Target: a bacterial VOC domain-containing protein, possibly one domain of it, with the sequence MDKKSDNPNVKGIKHMAFAVSDAEKALEAYARFLHVPANTEIIHFPKSGNKVALFHLGGIEYQLCQSTDPDGRFASWIKERGAEGLHHICYEVDDIDAALAHAQAQGASLRECKACKKTGSHAHPEGWVAFLDNDAGGIEIEFMQVYTPEQLKAYEESGAVAV

Starting minibinder: DEEIERLARRFLRILAENGLGEAAERGVSRRVIVRVFSEDPEEAREMVARMERTGDPEAELERLRRRIRIAFR

This is the structural model for those sequences.
């Protein structure tokens, strides 16, 4: 790649996820300050112990994530850091293998995906994903390479879903 | 769970009956729906019931897509 001042692989942000102590309270603040609809659904997964407010603002998907289990992913993150905050950003990339190779050459470690129990690039319903383990200013980085229509059809025909 | 499988098949059938079969196939396979419905069976029942009651299957498809994004993060 010939561009030195840009990251030619990153196409944009797929979503930003915040670790919050109270999803309803956090959503209320967004409704007050930024006109996010007050009736935005808070999605509750009682078996996995998560509550998430998911909305779009400025063309970006926001996820306000609360663990209802005190040992859950977002609750533990808050306890370890002593504060709520930006937990991770998912970046869309052209070539996830190239993005990973570059990140690892620059010292990044990979994190196991808890949903799939896989480390490194692997298939999710929307595309291939990978998770970095190292902090980038106190946040985690996720990469996603979105499927082409042909790849999405192949994924759906295979029936492969992490369980 | 046979109920969850039935609900997932019912969800897909309603989408197809309303001309949304192709949109539903894009990341919304039966197995993915079963994974999501298993997180909250009561909500799964209510989602299907709302589709039947309101006649707005596209709204429920969008609700499902949000749940898929959360279940696989």
């Amino acid at each position: 790649m010939d561009k030195k001042s840009d990251n030619p692989n990153v196409k944009g942000i797929k979503h930003m996820a915040f670790a919050v102590s109270d999803a309803e309270k956090a959503l209320e603040a967004y409704a007050r300050f930024l006109h996010v609809p007050a009736n935005t659904e808070i999605i509750h997964f009682p078996k996995s112990g998560n509550k998430v407010a998911l909305f779009h603002l400025g063309g970006i998907e926001y996820q306000l994530c609360q663990s209802t289990d005190p040992d859950g992913r977002f609750a533990s993150w808050i306890k370890e850091r002593g504060a709520e905050g930006l937990h991770h950003i998912c970046y869309e990339v052209d070539d996830i293998d190239a993005a990973l190779a570059h990140a690892q050459a620059q010292g990044a470690s990979l994190r196991e995906c808890k949903a799939c129990k896989k480390t490194g690039s692997h298939a999710h319903p929307e595309g291939w994903v990978a998770f970095l383990d190292n902090d980038a200013g106190g946040i985690e980085i996720e990469f996603m390479q979105v499927y082409t229509p042909e790849q999405l059809k192949a994924y759906e025909e295979s029936g492969a879903v992490a369980v | 769970d046979e109920e969850i499988e039935r609900l997932a098949r019912r969800f897909l059938r309603i989408l197809a009956e309303n001309g949304l079969g192709e949109a539903a196939e894009r990341g919304v396979s039966r197995r993915v729906i079963v994974r999501v419905f298993s997180e909250d069976p009561e909500e799964a029942r209510e989602m299907v019931a709302r589709m039947e009651r309101t006649g707005d299957p596209e709204a429920e498809l969008e609700r499902l897509r949000r749940r898929i994004r959360i279940a696989f993060r």

All structures and binding effects here are predicted by computation, not measured in a laboratory.

## Candidate 1

Q: In the binder's C-terminal helix, Ile70 packs against target Phe45, Val52 and Leu54, and Ala71 against Phe45. Does I70V/A71L reduce predicted binding?

A: No, it increases it, and this candidate becomes the incumbent. Both new residues keep the same partners. Valine may fit the hydrophobic patch more easily, or leucine may cover more of Phe45.

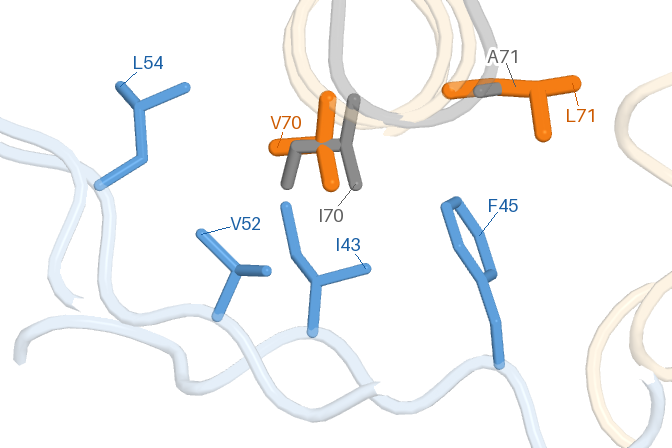
I70V/A71L beside target Ile43, Phe45, Val52 and Leu54, with old side chains gray, new ones orange and target residues blue. The close-ups each come from a single predicted structure, whose polar contacts are dashed; a bond that most other predictions lack is treated as absent in the text.

## Candidate 2

Q: Binder Arg26 touches target Leu152 and Glu156, Glu39 hydrogen-bonds to target Lys47 and Ser48, and Val70 occupies the hydrophobic patch. Could R26E/E39D/V70D cost the binder some of its modelled grip?

A: Yes, the predicted grip loosens greatly, and no reliable pose emerges. Burying a charge at 70 is a likely cause, though the shorter Asp39 or an acid near target Glu156 could contribute.

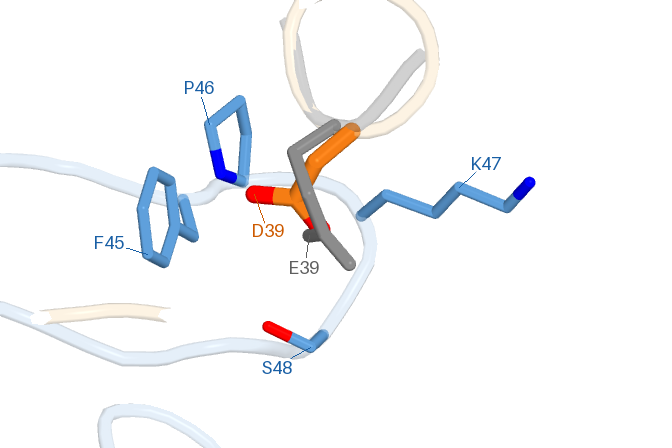
E39D, laid onto the incumbent's pose, beside target Phe45, Pro46, Lys47 and Ser48.

## Candidate 3

Q: Binder Arg31 hydrogen-bonds to target Gly159's backbone, and Phe72 rests on target Cys116, His124 and Pro125. The binder's terminal Arg73 touches target Phe74, near the target's own Arg73. Is predicted binding with R31A/F72Y/R73N tighter, looser or the same?

A: Tighter, making this the incumbent. Ala31 has no steady contact, and Tyr72 stays on target His124 and Pro125. Asn73 hydrogen-bonds to target Gln63, Arg73 and, through its backbone, His88. Trading charge repulsion for hydrogen bonds plausibly helps.

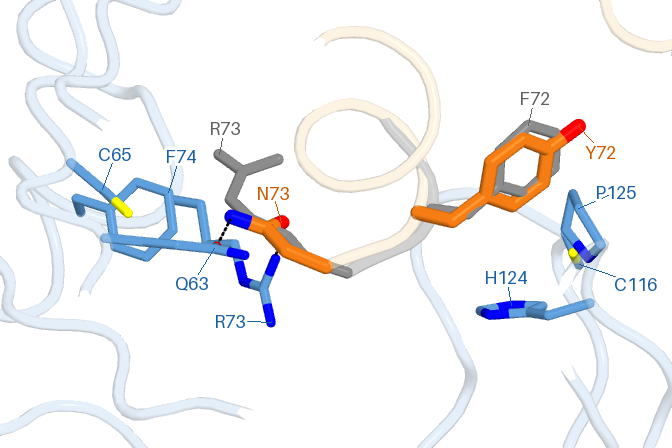
R73N/F72Y beside target Gln63, Arg73, Phe74, His124 and Pro125.

## Candidate 4

Q: Binder Ala24 has no steady contact, Arg66 salt-bridges to target Glu41 and touches Leu54, and Val70 sits in the patch. Would you expect A24N/R66Q/V70I to destabilise the complex?

A: No, predicted stability stays about the same, so the incumbent remains. Gln66 loses the salt bridge, while Asn24 reaches target Lys153 and Ile70 adds target Ile43. These changes may offset one another.

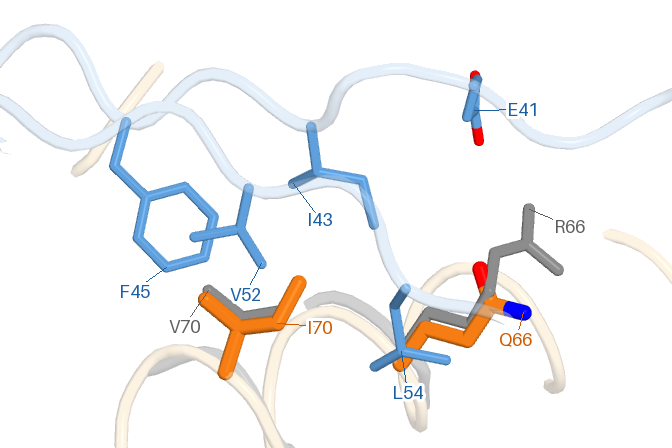
V70I/R66Q beside target Glu41, Ile43, Phe45, Val52 and Leu54.

## Candidate 5

Q: Binder Arg35 hydrogen-bonds to target Ala115's backbone, Asp40 leans on target Pro46, and Leu71 on target Phe45. How does R35K/D40Y/L71Q compare with the incumbent in predicted affinity?

A: It falls far short, with no dependable pose. Polar glutamine may cover Phe45 poorly, but the other substitutions could also be responsible.

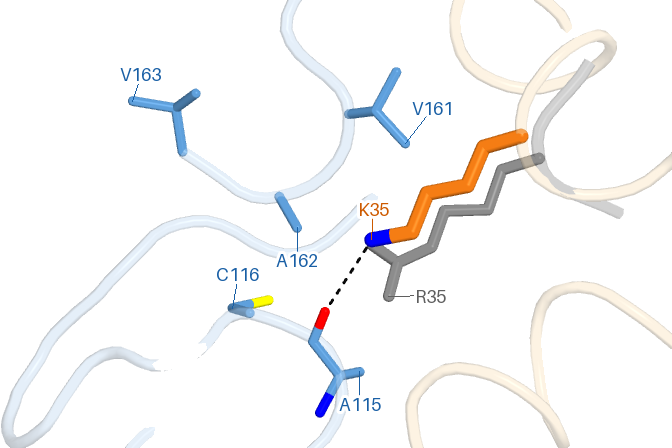
R35K with target Ala115, Cys116, Val161, Ala162 and Val163.

## Candidate 6

Q: Binder Glu25 grazes target Leu152, Glu39 hydrogen-bonds to target Lys47 and Ser48, and both Glu39 and Leu71 touch target Phe45. Does E25Y/E39Y/L71I bring stronger predicted binding?

A: No, it weakens sharply. Tyr25 finds no steady partner, and Ile71 still meets Phe45. Tyr39 lies against Phe45 and Ser48 without glutamate's hydrogen bonds, a probable cost.

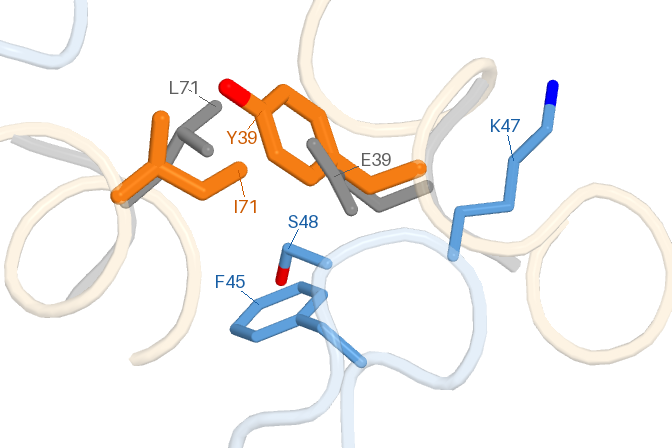
E39Y/L71I beside target Phe45, Lys47 and Ser48.

## Candidate 7

Q: Binder Ala24 and Glu25 make little contact, while Asn73 hydrogen-bonds to target Gln63, Arg73 and His88. Does A24S/E25F/N73R reduce predicted binding?

A: Yes, it reduces it. Ser24 stays unengaged and Phe25 reaches target Val161. The binder's new arginine packs against target Gln63, Cys65 and Phe74, but loses the hydrogen bonds and approaches target Arg73, which probably repels it.

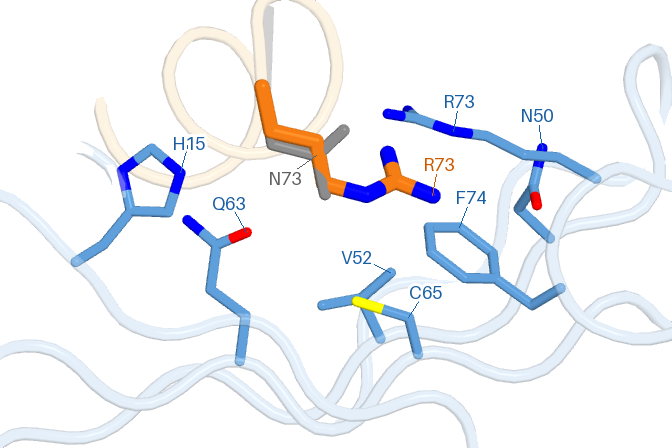
N73R beside target Gln63, Cys65, Arg73 and Phe74.

## Candidate 8

Q: Binder Arg35 bonds to target Ala115's backbone, Arg63 salt-bridges to target Glu41, and Val70 fills the patch. Could R35T/R63Q/V70W loosen the modelled grip?

A: Yes, the predicted grip loosens greatly. Thr35 loses its bond, and Gln63 holds Glu41 by only a hydrogen bond. Trp70 leaves target Leu54 and spreads to target Asn50, Gln63, Cys65 and Phe74. Binder Asn73 loses its bond to target Arg73, suggesting the large ring crowds the site.

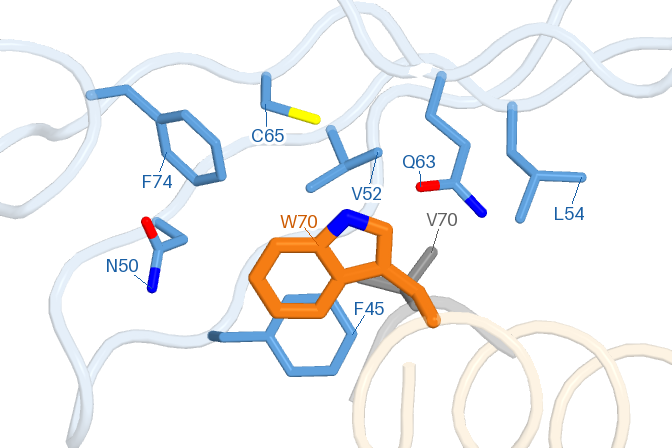
V70W among target Phe45, Asn50, Val52, Leu54, Gln63, Cys65 and Phe74.

## Candidate 9

Q: Binder Glu25 skims target Leu152, Tyr72 lies on target His124 and Pro125, and Asn73 bonds to three target residues. What is the predicted verdict on E25Q/Y72F/N73R?

A: Looser. Gln25 brushes target Glu156, and Phe72 adds target Cys116 and Ala162. Binder Arg73 bonds to target Gln63 but not to target Arg73 or His88, a loss that may outweigh the extra packing.

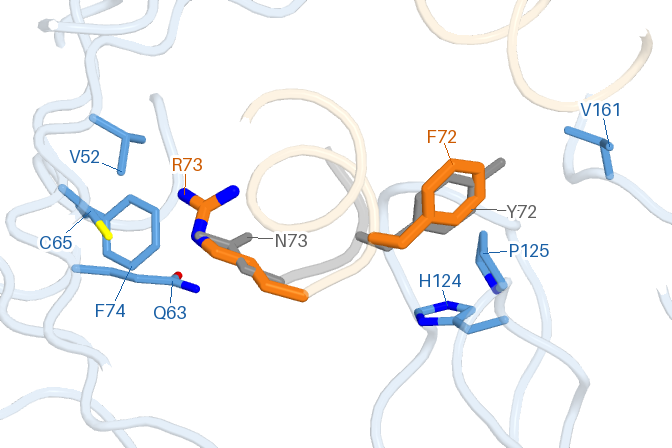
N73R/Y72F beside target Gln63, Phe74, His124 and Pro125.

## Candidate 10

Q: Binder Glu25 and Ser38 lightly touch target Leu152 and Lys47 respectively, and Tyr72 packs on target His124 and Pro125, with a backbone bond to His124. Would you expect E25Q/S38G/Y72W to destabilise the complex?

A: No, it is predicted to be stabilised, and the candidate becomes the incumbent. Gln25 and Gly38 remain marginal. Trp72 loses the backbone bond but keeps the packing, adding target Ala162 and a hydrogen bond to its backbone. The broad indole ring, with its NH donor, is the likeliest contributor.

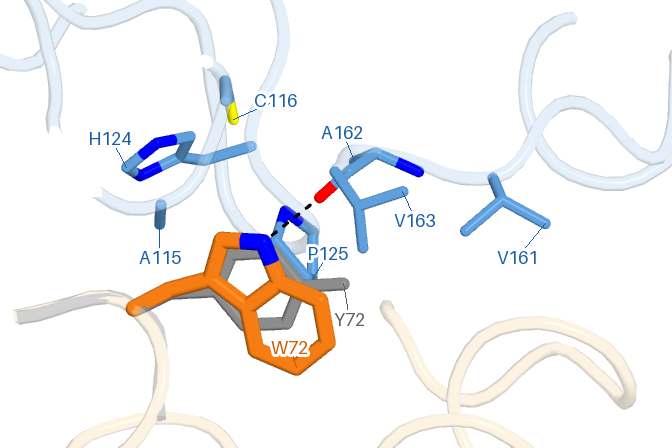
Y72W beside target His124, Pro125, Val161, Ala162 and Val163.

## Candidate 11

Q: Binder Val32 touches target Pro125, Val70 fills the patch, and Trp72 bonds to target Ala162. How does V32S/V70F/W72F compare with the incumbent in predicted affinity?

A: It falls far short. Ser32 still meets Pro125, but Phe72 lacks the Ala162 bond. Phe70 leaves target Leu54 for Asn50, Cys65 and Phe74, and binder Asn73 loses its bonds to target Gln63 and Arg73. Again, a ring at 70 seems to disturb the binder's terminus.

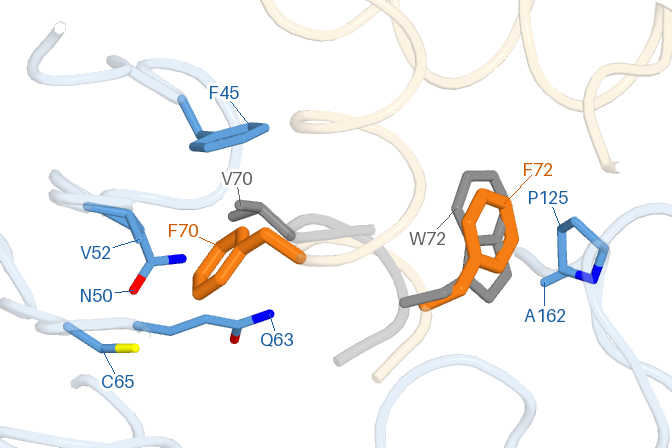
W72F/V70F beside target Phe45, Val52, Gln63, Cys65, Pro125 and Ala162.

## Candidate 12

Q: Binder Arg35 now rests on target Val163, and Glu39 bonds to target Lys47 and Ser48. Does R35Y/E39F bring stronger predicted binding?

A: No, it weakens. Tyr35 shifts to target Val161 and Ala162. Phe39 touches target Phe45 and Ser48 but, like tyrosine earlier, forms no hydrogen bonds, so this loop appears to prefer a polar partner.

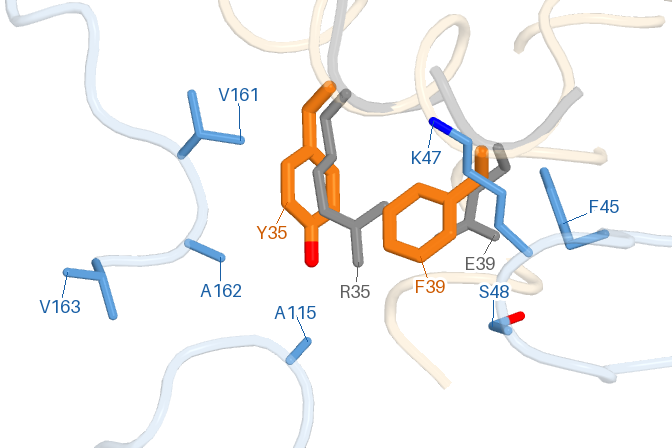
E39F/R35Y beside target Phe45, Lys47, Ser48, Val161, Ala162 and Val163.

## Candidate 13

Q: Binder Gln25 grazes target Glu156, and Asp40, in a loop, leans on target Pro46. Does Q25E/D40N reduce predicted binding?

A: No, it roughly holds, and the incumbent stays. Glu25 remains peripheral, while Asn40 keeps Pro46 and adds a hydrogen bond to target His44's backbone. Charge may matter little at these positions.

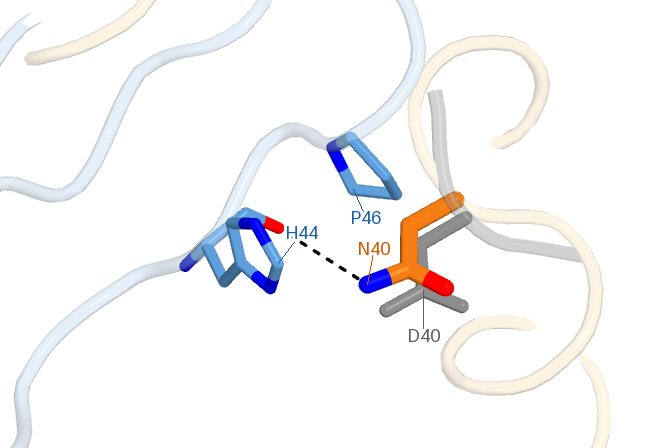
D40N beside target His44 and Pro46.

## Candidate 14

Q: Binder Arg63 and Arg66 salt-bridge to target Glu41, and Asn73 bonds to target Gln63, Arg73 and His88. Could R63K/R66L/N73M cost some modelled grip?

A: Yes, the predicted grip loosens. Lys63 and Leu66 hardly reach the target, and Met73 packs against target Val52, Cys65 and Phe74 without hydrogen bonds. Hydrophobic contact apparently cannot replace so many polar links.

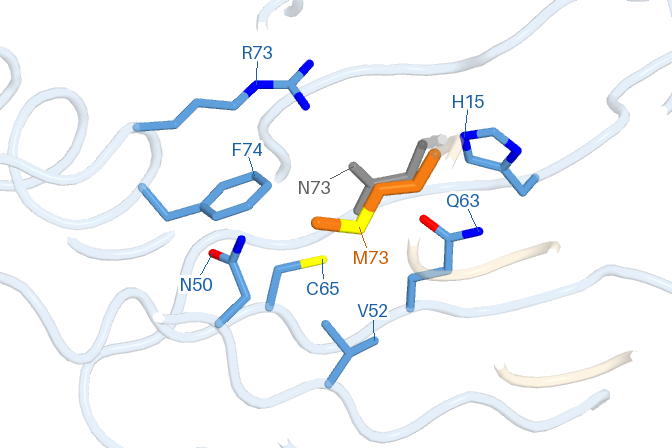
N73M beside target Val52, Gln63, Cys65, Arg73 and Phe74.

## Candidate 15

Q: Binder Gln25 brushes target Glu156, while Val70 and Leu71 cover target Phe45, with Val70 also reaching Val52 and Leu54. Is predicted binding with Q25E/V70A/L71N tighter, looser or the same?

A: Much looser. Glu25 changes little, Ala70 no longer reaches Leu54, and Asn71 sets a polar group against Phe45. The patch is probably underfilled, and binder Asn73 also loses two hydrogen bonds.

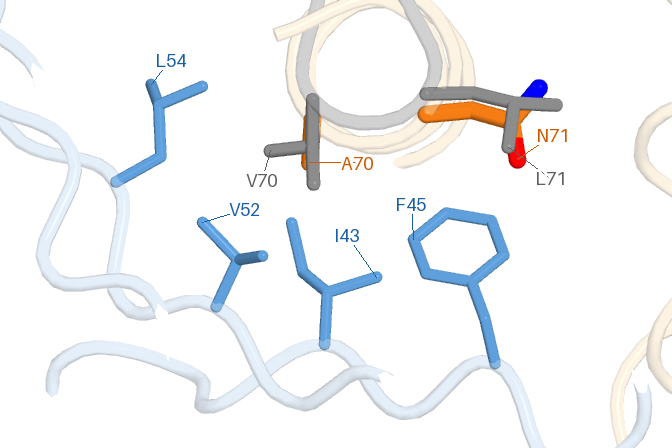
V70A/L71N beside target Ile43, Phe45, Val52 and Leu54.

## Candidate 16

Q: Binder Trp72 bonds to target Ala162, and Asn73 to target Gln63, Arg73 and His88. Would you expect W72F/N73R to destabilise the complex?

A: Yes, the predicted destabilisation is large. Phe72 keeps the packing and bonds to target His124 through its backbone, but loses the Ala162 bond. Binder Arg73 forms no hydrogen bonds and sits near target Arg73. These two positions together evidently matter, though their shares cannot be separated.

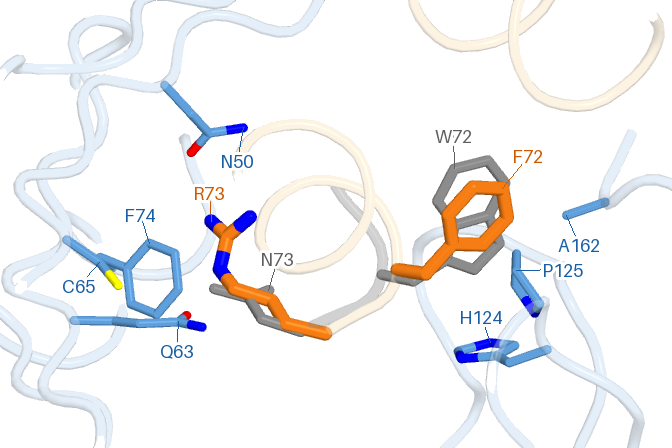
N73R/W72F beside target Gln63, Phe74, His124, Pro125 and Ala162.

## What the predictions favor

The best design is candidate 10, which carries E25Q/R31A/S38G/I70V/A71L/F72W/R73N. It has a confidently modelled interface and is predicted to bind far better than the start.

Its sequence: DEEIERLARRFLRILAENGLGEAAQRGVSRAVIVRVFGEDPEEAREMVARMERTGDPEAELERLRRRIRVLWN

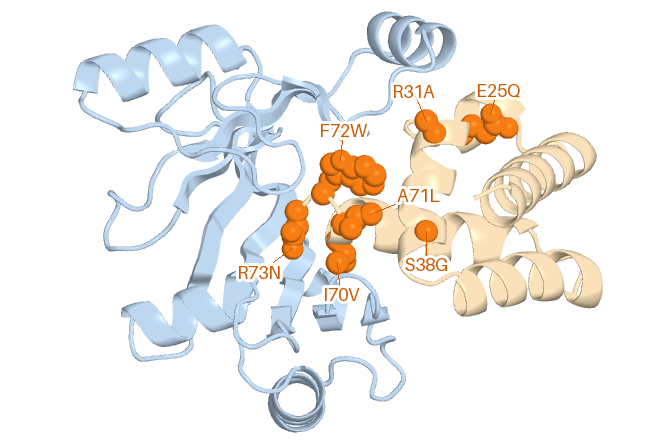
The final complex, with the target pale blue, the binder pale orange and side chains that differ from the start as orange spheres.

Because substitutions come in groups, preferences at single positions are inferences. The predictions favor valine or isoleucine at binder position 70, against target Phe45, Val52 and Leu54, with leucine beside it at 71. They favor tryptophan at 72, spanning target His124, Pro125 and Ala162, and small, neutral asparagine at 73, bonding to target Gln63 and Arg73.

Binder Glu39 secures the target's Lys47–Ser48 loop. Binder arginines 63, 66 and 67 pair with target Glu41, though Arg66 seems replaceable, and Arg69 pairs with target Glu61. Positions 24 and 25 look peripheral.

The predictions disfavor aromatic rings, aspartate or alanine at 70, polar side chains at 71, arginine or methionine at 73, and aromatic replacements for Glu39. Extra contact seems to help only when the key hydrogen bonds survive.